# Side-chain replacements in a minibinder against a bacterial response regulatory domain-containing protein

Target, a bacterial response regulatory domain-containing protein: MPIRILLADDHQLVRQGLKLLLERKGFKVTAEAENGHEAVKLAKELRPDVALIDIAMPLLNGLDAQREIQRLSPKTKTILLTMHTESHYLLEAVRAGAKGVVLKTHASEDLVRAIREASRGGTYMSPEVSRALVQILRRMGFQNDSFGAGPDGL

Starting minibinder: SLGDEDLLKITVDVKLYDADGNVVDEKRLVRIVDRDDEEEIEYAVDILAIENYAVHGDFMDAVKAAGLDPKDYIVKAKRSFN

Here is the predicted structure of the unmutated complex.
Amino acid sequence: MPIRILLADDHQLVRQGLKLLLERKGFKVTAEAENGHEAVKLAKELRPDVALIDIAMPLLNGLDAQREIQRLSPKTKTILLTMHTESHYLLEAVRAGAKGVVLKTHASEDLVRAIREASRGGTYMSPEVSRALVQILRRMGFQNDSFGAGPDGL
Amino acid sequence: SLGDEDLLKITVDVKLYDADGNVVDEKRLVRIVDRDDEEEIEYAVDILAIENYAVHGDFMDAVKAAGLDPKDYIVKAKRSFN
């Protein structure tokens, strides 16, 4: 039983490349979307295991699409695709329930692991993303230490 | 591939406390990594910190959704290595 994937990205060549990668790795791309509204509709109709969502889609951006997908298809795990690590939107995605954030430039290396981790309820980030997110959390005062351990909160 | 003695279990216990100091919700976050792989350990710590941030927010959202005052509640997390 292959993991069923909704792939949402408004760039056709990116979507085609990701679909080929995913299918070679034994996943089933059951739906493709070109914008956030289409992604939400397809997730509601098809109830995929994982939705891979470009954060910068037209009409309804990936963050808002993720929120709607989680409301309308709560068993679907969401993974955001991004070109950049330096956005506060990434923390909003995590807070909204995203199970992963993957750099598009590292998709061949990271995406399989992200999908498998998300499908079992875990969290995966491209390492550059996780590092950046921790640095943002520190600047916000949420934690005051990295590994070597926050004194008591982390 | 690794035996039990080569593994490190990193745990973050996240607890929601009411104003009287009672635990009213909690969640345990766990990662198991190679004890000698410093990069894997650092990554696991980072992921657990990010997951803790999400759980903190989920607890406070639940307080608000119940119509309770967030100022009467505290979220605390404790990390351990085994």

All structures and outcomes are computational predictions of the interface, not measurements.

## A49R and K78W

The binder's helical A49 grazes target V134, L137 and F142, while strand residue K78 makes no stable contact. With both replacements, predicted binding is essentially unaffected, and the parent sequence is kept. R49 meets target F147 but nears the like-charged R138, W78 rests on target G150 and P151, and salt bridges to target R131 disappear. Gains and losses may cancel.

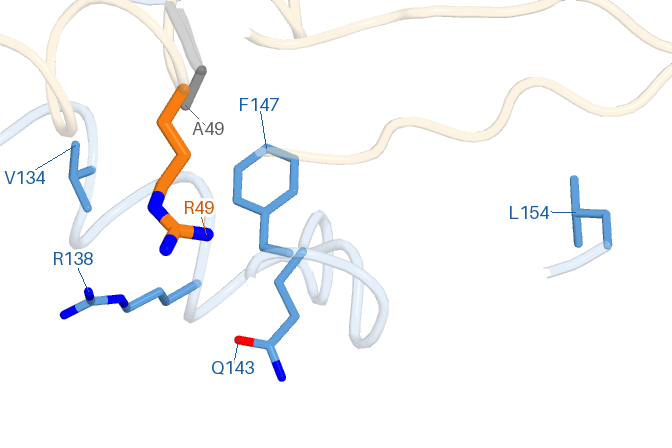
A49R near target V134, R138 and F147, with the old side chain gray, the new one orange and target residues blue. Here and below, any dashes link polar atoms that lie close in one sampled model; the description keeps to bonds found in a majority of the models.

## Y43I and N52L

In the binder's helix, Y43 lies against target Y124 and P127 and hydrogen-bonds to the M125 backbone, while N52 touches target F142. If both replacements are made, binding is likely to be poorer. L52 retains its contact, but I43 keeps only P127. Losing the backbone hydrogen bond, which isoleucine's side chain cannot form, may contribute.

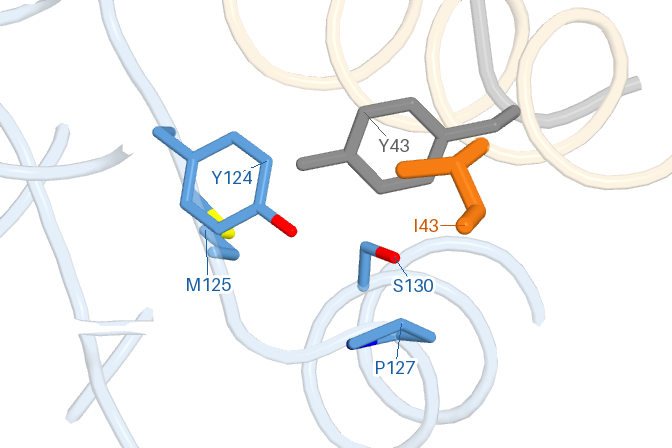
Y43I with target Y124, M125, P127 and S130.

## D46Y and K78Y

Helical D46 pairs with target R131 and touches V134; K78 has no stable partner. The prediction is a large loss in affinity, with no reliable binding arrangement. A ring may be too bulky at position 46, although the replacements are not separated.

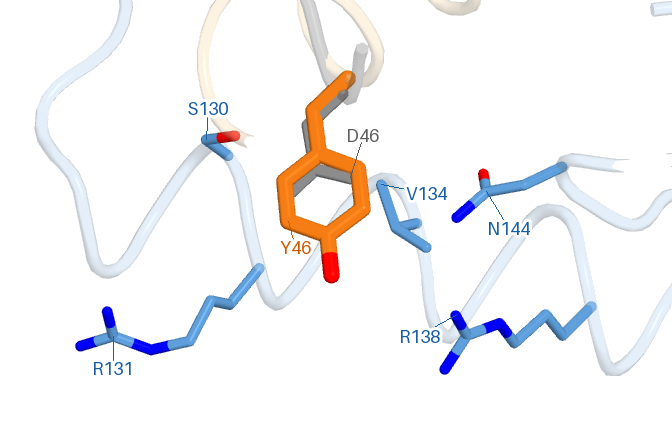
D46Y with target S130, R131 and V134.

## Y43D and N52A

This design changes Y43, which bonds to the target's M125 backbone, and N52, beside target F142. When modeled, the complex is greatly destabilized. The binder shifts, A52 meets target F147, and D43 pairs with target R131 but lacks the M125 bond. Binder D46 and D58 lose their salt bridges, so the new pairing may come at the expense of others.

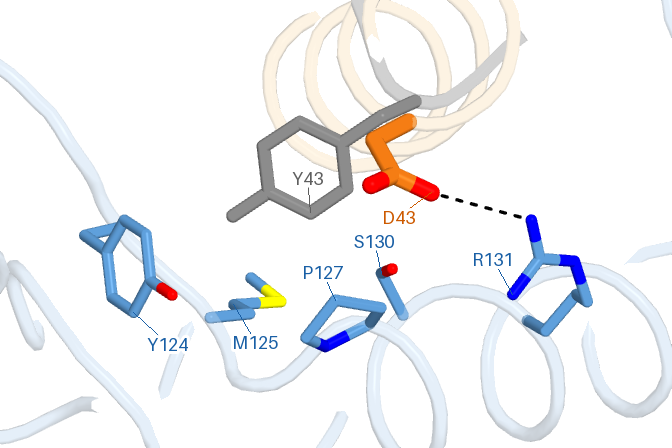
Y43D with target M125, P127 and R131.

## Y43N and D46N

Asparagine replaces both Y43, which contacts target Y124, M125 and P127, and D46, the partner of target R131. Against the parent sequence, this design wins on predicted affinity and is carried forward. In a shifted pose, N43 keeps the M125 bond and P127 contact and adds a hydrogen bond to target S130. N46 gives up the salt bridge and sits against target S130 and V134. Binder E40 gains a salt bridge to target R113, which binder R31 also approaches. Compact neutral amides plausibly suit this patch, though neither can be credited alone.

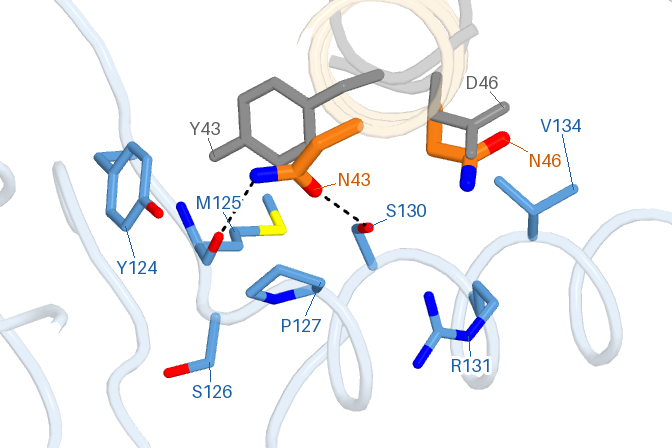
Y43N and D46N with target M125, P127, S130, R131 and V134.

## I47S, Y53F and A77E

Helical I47 covers target T123, Y124 and M125, and Y53 contacts target L91, L137, M140 and F142. Strand residue A77 touches target F147. Predicted binding suffers greatly. F53 keeps its contacts and E77 adds target N144, but S47 only brushes target M125 and S130. Lost nonpolar packing at position 47 is a likely contributor.

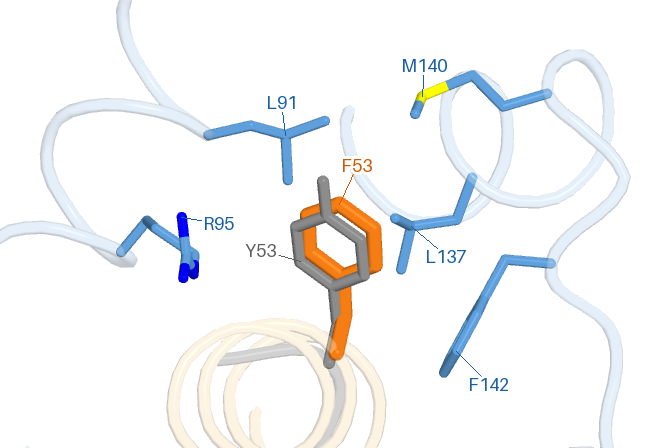
Y53F with target L91, L137, M140 and F142.

## I50T and K71Y

Helical I50 nestles among target V94, M125, S130, L133 and V134, while loop residue K71 has no lasting contact. With these replacements, binding is likely to be far poorer, and the binder cannot be placed reliably. Threonine is probably too small and polar for this largely hydrophobic pocket.

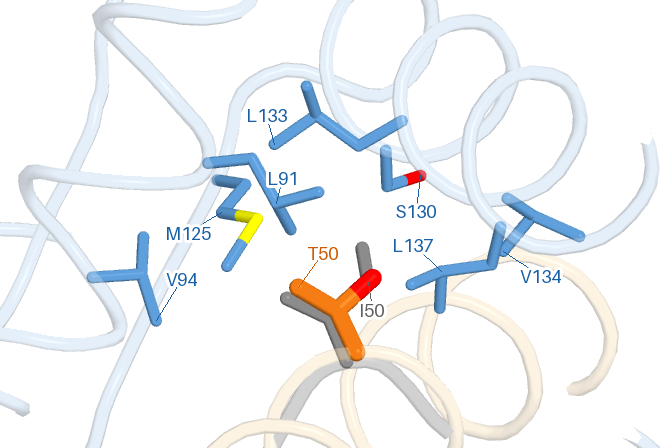
I50T, overlaid on the parent pose, with target V94, M125, L133 and V134.

## A49D and D61K

A49 lightly touches target V134, L137 and F147, and helical D61 forms a salt bridge with target R95. The computed result is a probable loss in affinity. D49 makes only glancing contacts, and K61 scarcely reaches R95. Exchanging an attractive charge for a repulsive one may explain the decline.

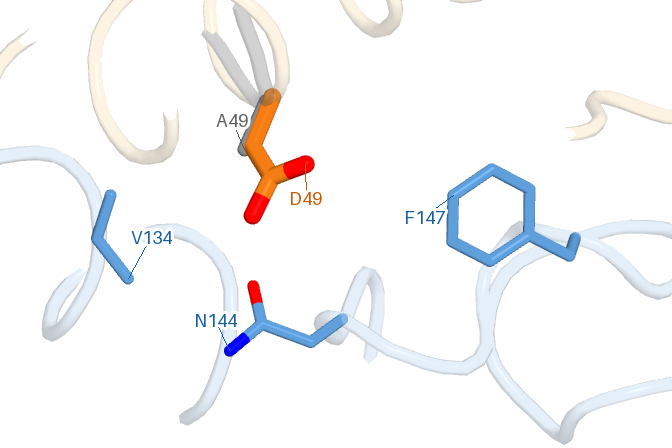
A49D with target V134, N144 and F147.

## K9T, R31Q and A66K

Strand residue R31 bonds to the target's T123 backbone and pairs with E117, but lies near the positive R113. K9 and A66 have no persistent contacts. When these replacements are modeled, the complex is stabilized, and the design becomes the parent sequence. Q31 retains the T123 bond while shedding both charge interactions; T9 and K66 remain unengaged. Relief of repulsion may outweigh the lost salt bridge, though no replacement is isolated.

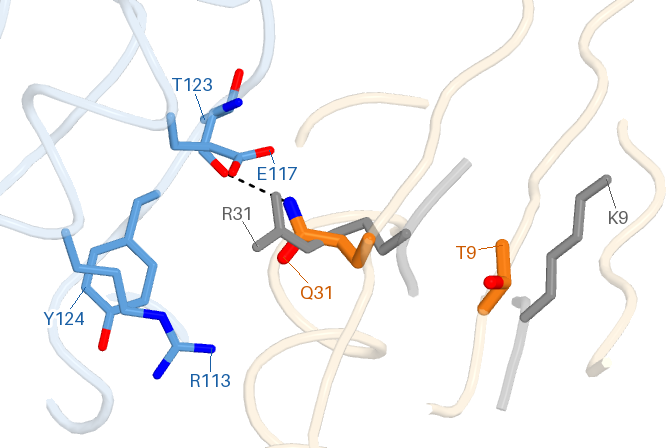
R31Q and K9T, with target R113, E117, T123 and Y124.

## I47L, L48V and Y53H

I47 covers target T123 to M125, neighboring L48 has no stable contact, and Y53 spans target L91, R95, L137, M140 and F142. Against the parent sequence, this design loses heavily on predicted affinity. L47 misses T123, H53 keeps only L137 and F142, and binder H56 leaves F142. Thinner hydrophobic packing probably accounts for the loss.

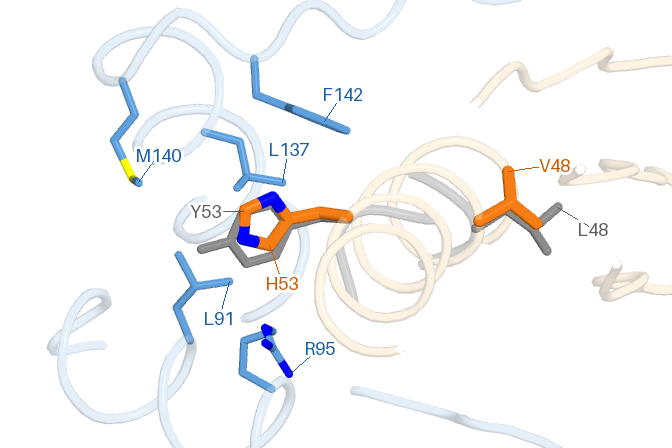
Y53H and L48V, with target L91, R95, L137, M140 and F142.

## I50Q, Y53F and A54E

These replacements alter I50 in the pocket by target M125, Y53 beside target L137 and F142, and A54 against target R95. Predicted binding suffers severely, and no dependable pose emerges. Burying a polar amide at position 50 may be costly, though the other replacements could contribute.

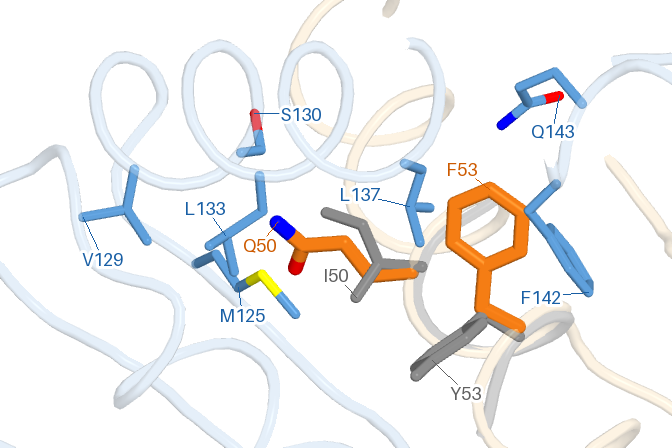
Y53F and I50Q, overlaid on the parent pose, with target M125, L133, L137 and F142.

## I50K and D58E

I50 occupies the target's hydrophobic pocket, and helical D58 pairs with target R95. If both are replaced, binding is expected to be much poorer, again without a trustworthy pose. D58E preserves charge, so lysine in a nonpolar site is the likelier cause.

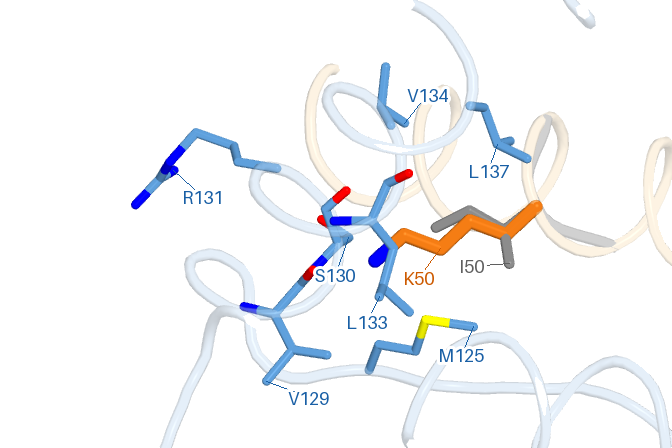
I50K, overlaid on the parent pose, with target M125, L133 and V134.

## E40W, D61Y and V75Q

Helical E40 and D61 form salt bridges with target R113 and R95, respectively; strand residue V75 has no steady partner. The modeling indicates a large loss in affinity. W40 still touches R113, Y61 merely grazes target P151, and the binder shifts, separating its Y53 and G57 from R95. Removing both salt bridges probably contributes.

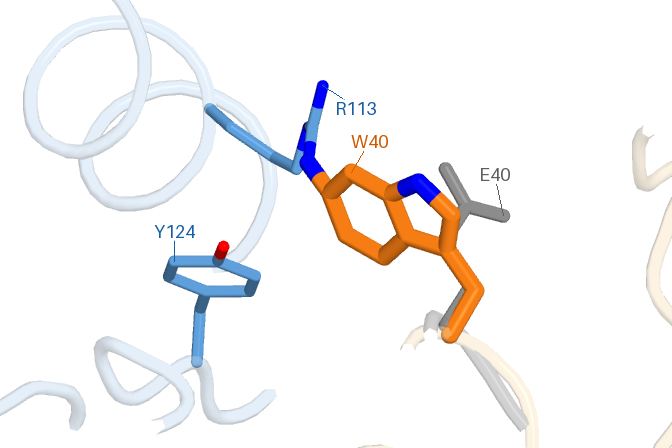
E40W with target R113 and Y124.

## A54Q and D61W

A54 rests against target R95, with which D61 pairs. When both replacements are modeled, the complex is strongly destabilized. Q54 bonds to the target's V94 backbone and binder Y53 to R95, but W61 is disengaged and the binder's G57 backbone loses its bond to R95. The new hydrogen bonds apparently cannot compensate for these losses.

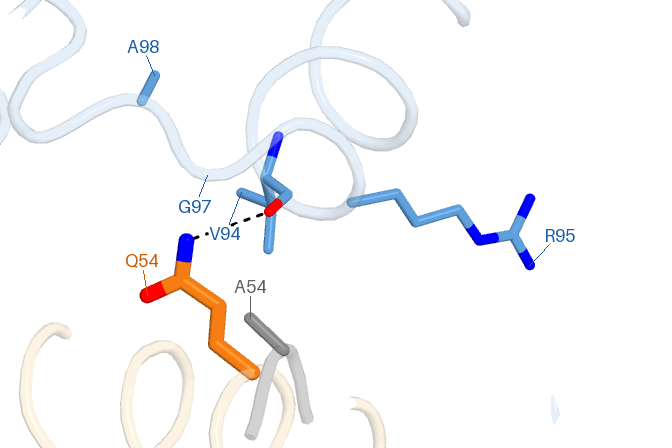
A54Q with target V94 and R95.

## E40D and V75P

E40 both touches and pairs with target R113, while V75 makes no lasting contact. This design ties with the parent sequence on predicted affinity and is not retained. D40 keeps the salt bridge and P75 stays unengaged, suggesting that charge matters more than length at position 40.

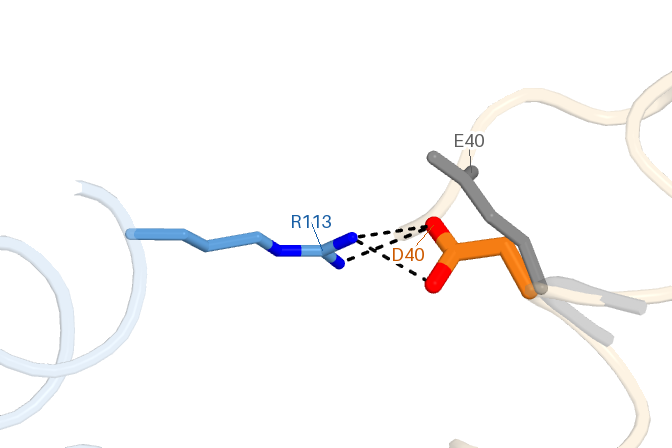
E40D with target R113.

## N46L and E51Y

N46 lies against target S130 and V134, and helical E51 touches and hydrogen-bonds to target T123. Predicted binding suffers greatly, and the binder's placement is uncertain. Leucine may fit poorly at the partly polar site, or tyrosine may crowd T123.

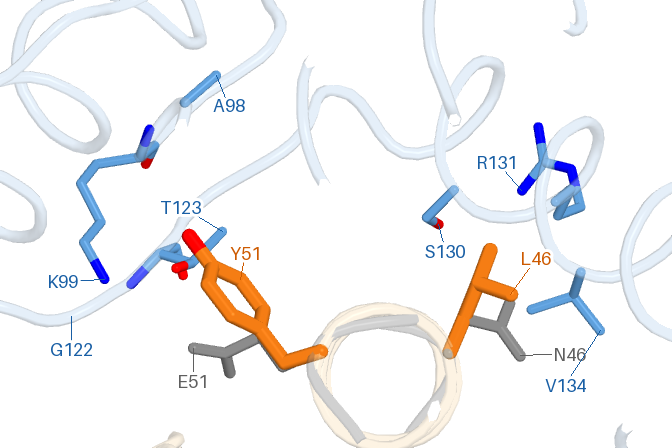
N46L and E51Y, overlaid on the parent pose, with target T123, S130, R131 and V134.

## E40D, N46F and N52F

E40 pairs with target R113, N46 adjoins target S130 and V134, and N52 now touches target F147. With these replacements, binding is likely to be far poorer, and no credible pose is found. Because E40D was tolerated earlier, the phenylalanines are more suspect, particularly F46, given the results with tyrosine and leucine there.

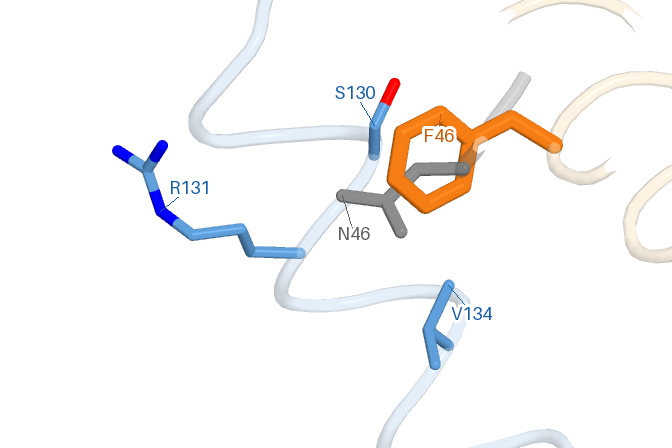
N46F with target S130, R131 and V134.

## Final design

The best design carries K9T, R31Q, Y43N, D46N and A66K. It is predicted to bind far better than the starting minibinder, with a confidently modeled interface.

Final sequence: SLGDEDLLTITVDVKLYDADGNVVDEKRLVQIVDRDDEEEIENAVNILAIENYAVHGDFMDAVKAKGLDPKDYIVKAKRSFN

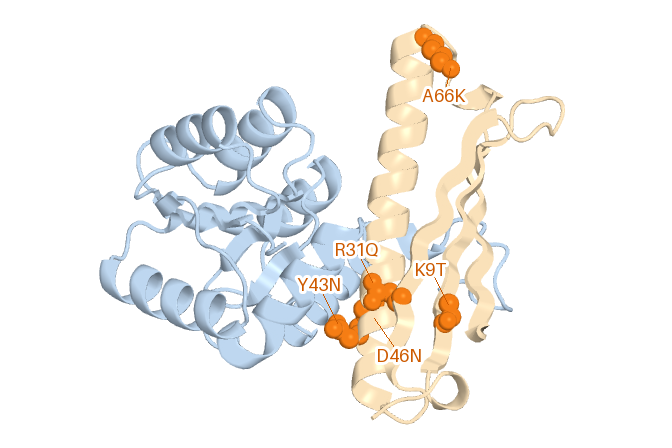
The final complex, with the target pale blue, the binder pale orange and the replaced side chains as orange spheres.

## What the predictions favor

The predictions favor a binder helix with a hydrophobic center: I47 over target T123 to M125, I50 in the pocket lined by target V94, M125, L133 and V134, and Y53 against target L91, L137, M140 and F142. Every design altering these positions fares much worse, although always alongside other replacements.

Around this center, they favor compact amides at binder positions 43 and 46 near target S130, neutral Q31 bonding to the target's T123 backbone, and retention of E51 and small A54. Acidic residues suit the target's arginines: glutamate or aspartate at position 40 for R113, and D58 and D61 for R95. Salt bridges to target R131 and E117 appear dispensable.

The changes to avoid, on these predictions, are polar or charged residues at position 50, large or hydrophobic ones at 46, and loss of the acid at 61 or of the hydrogen bond from position 43 to the target's M125 backbone.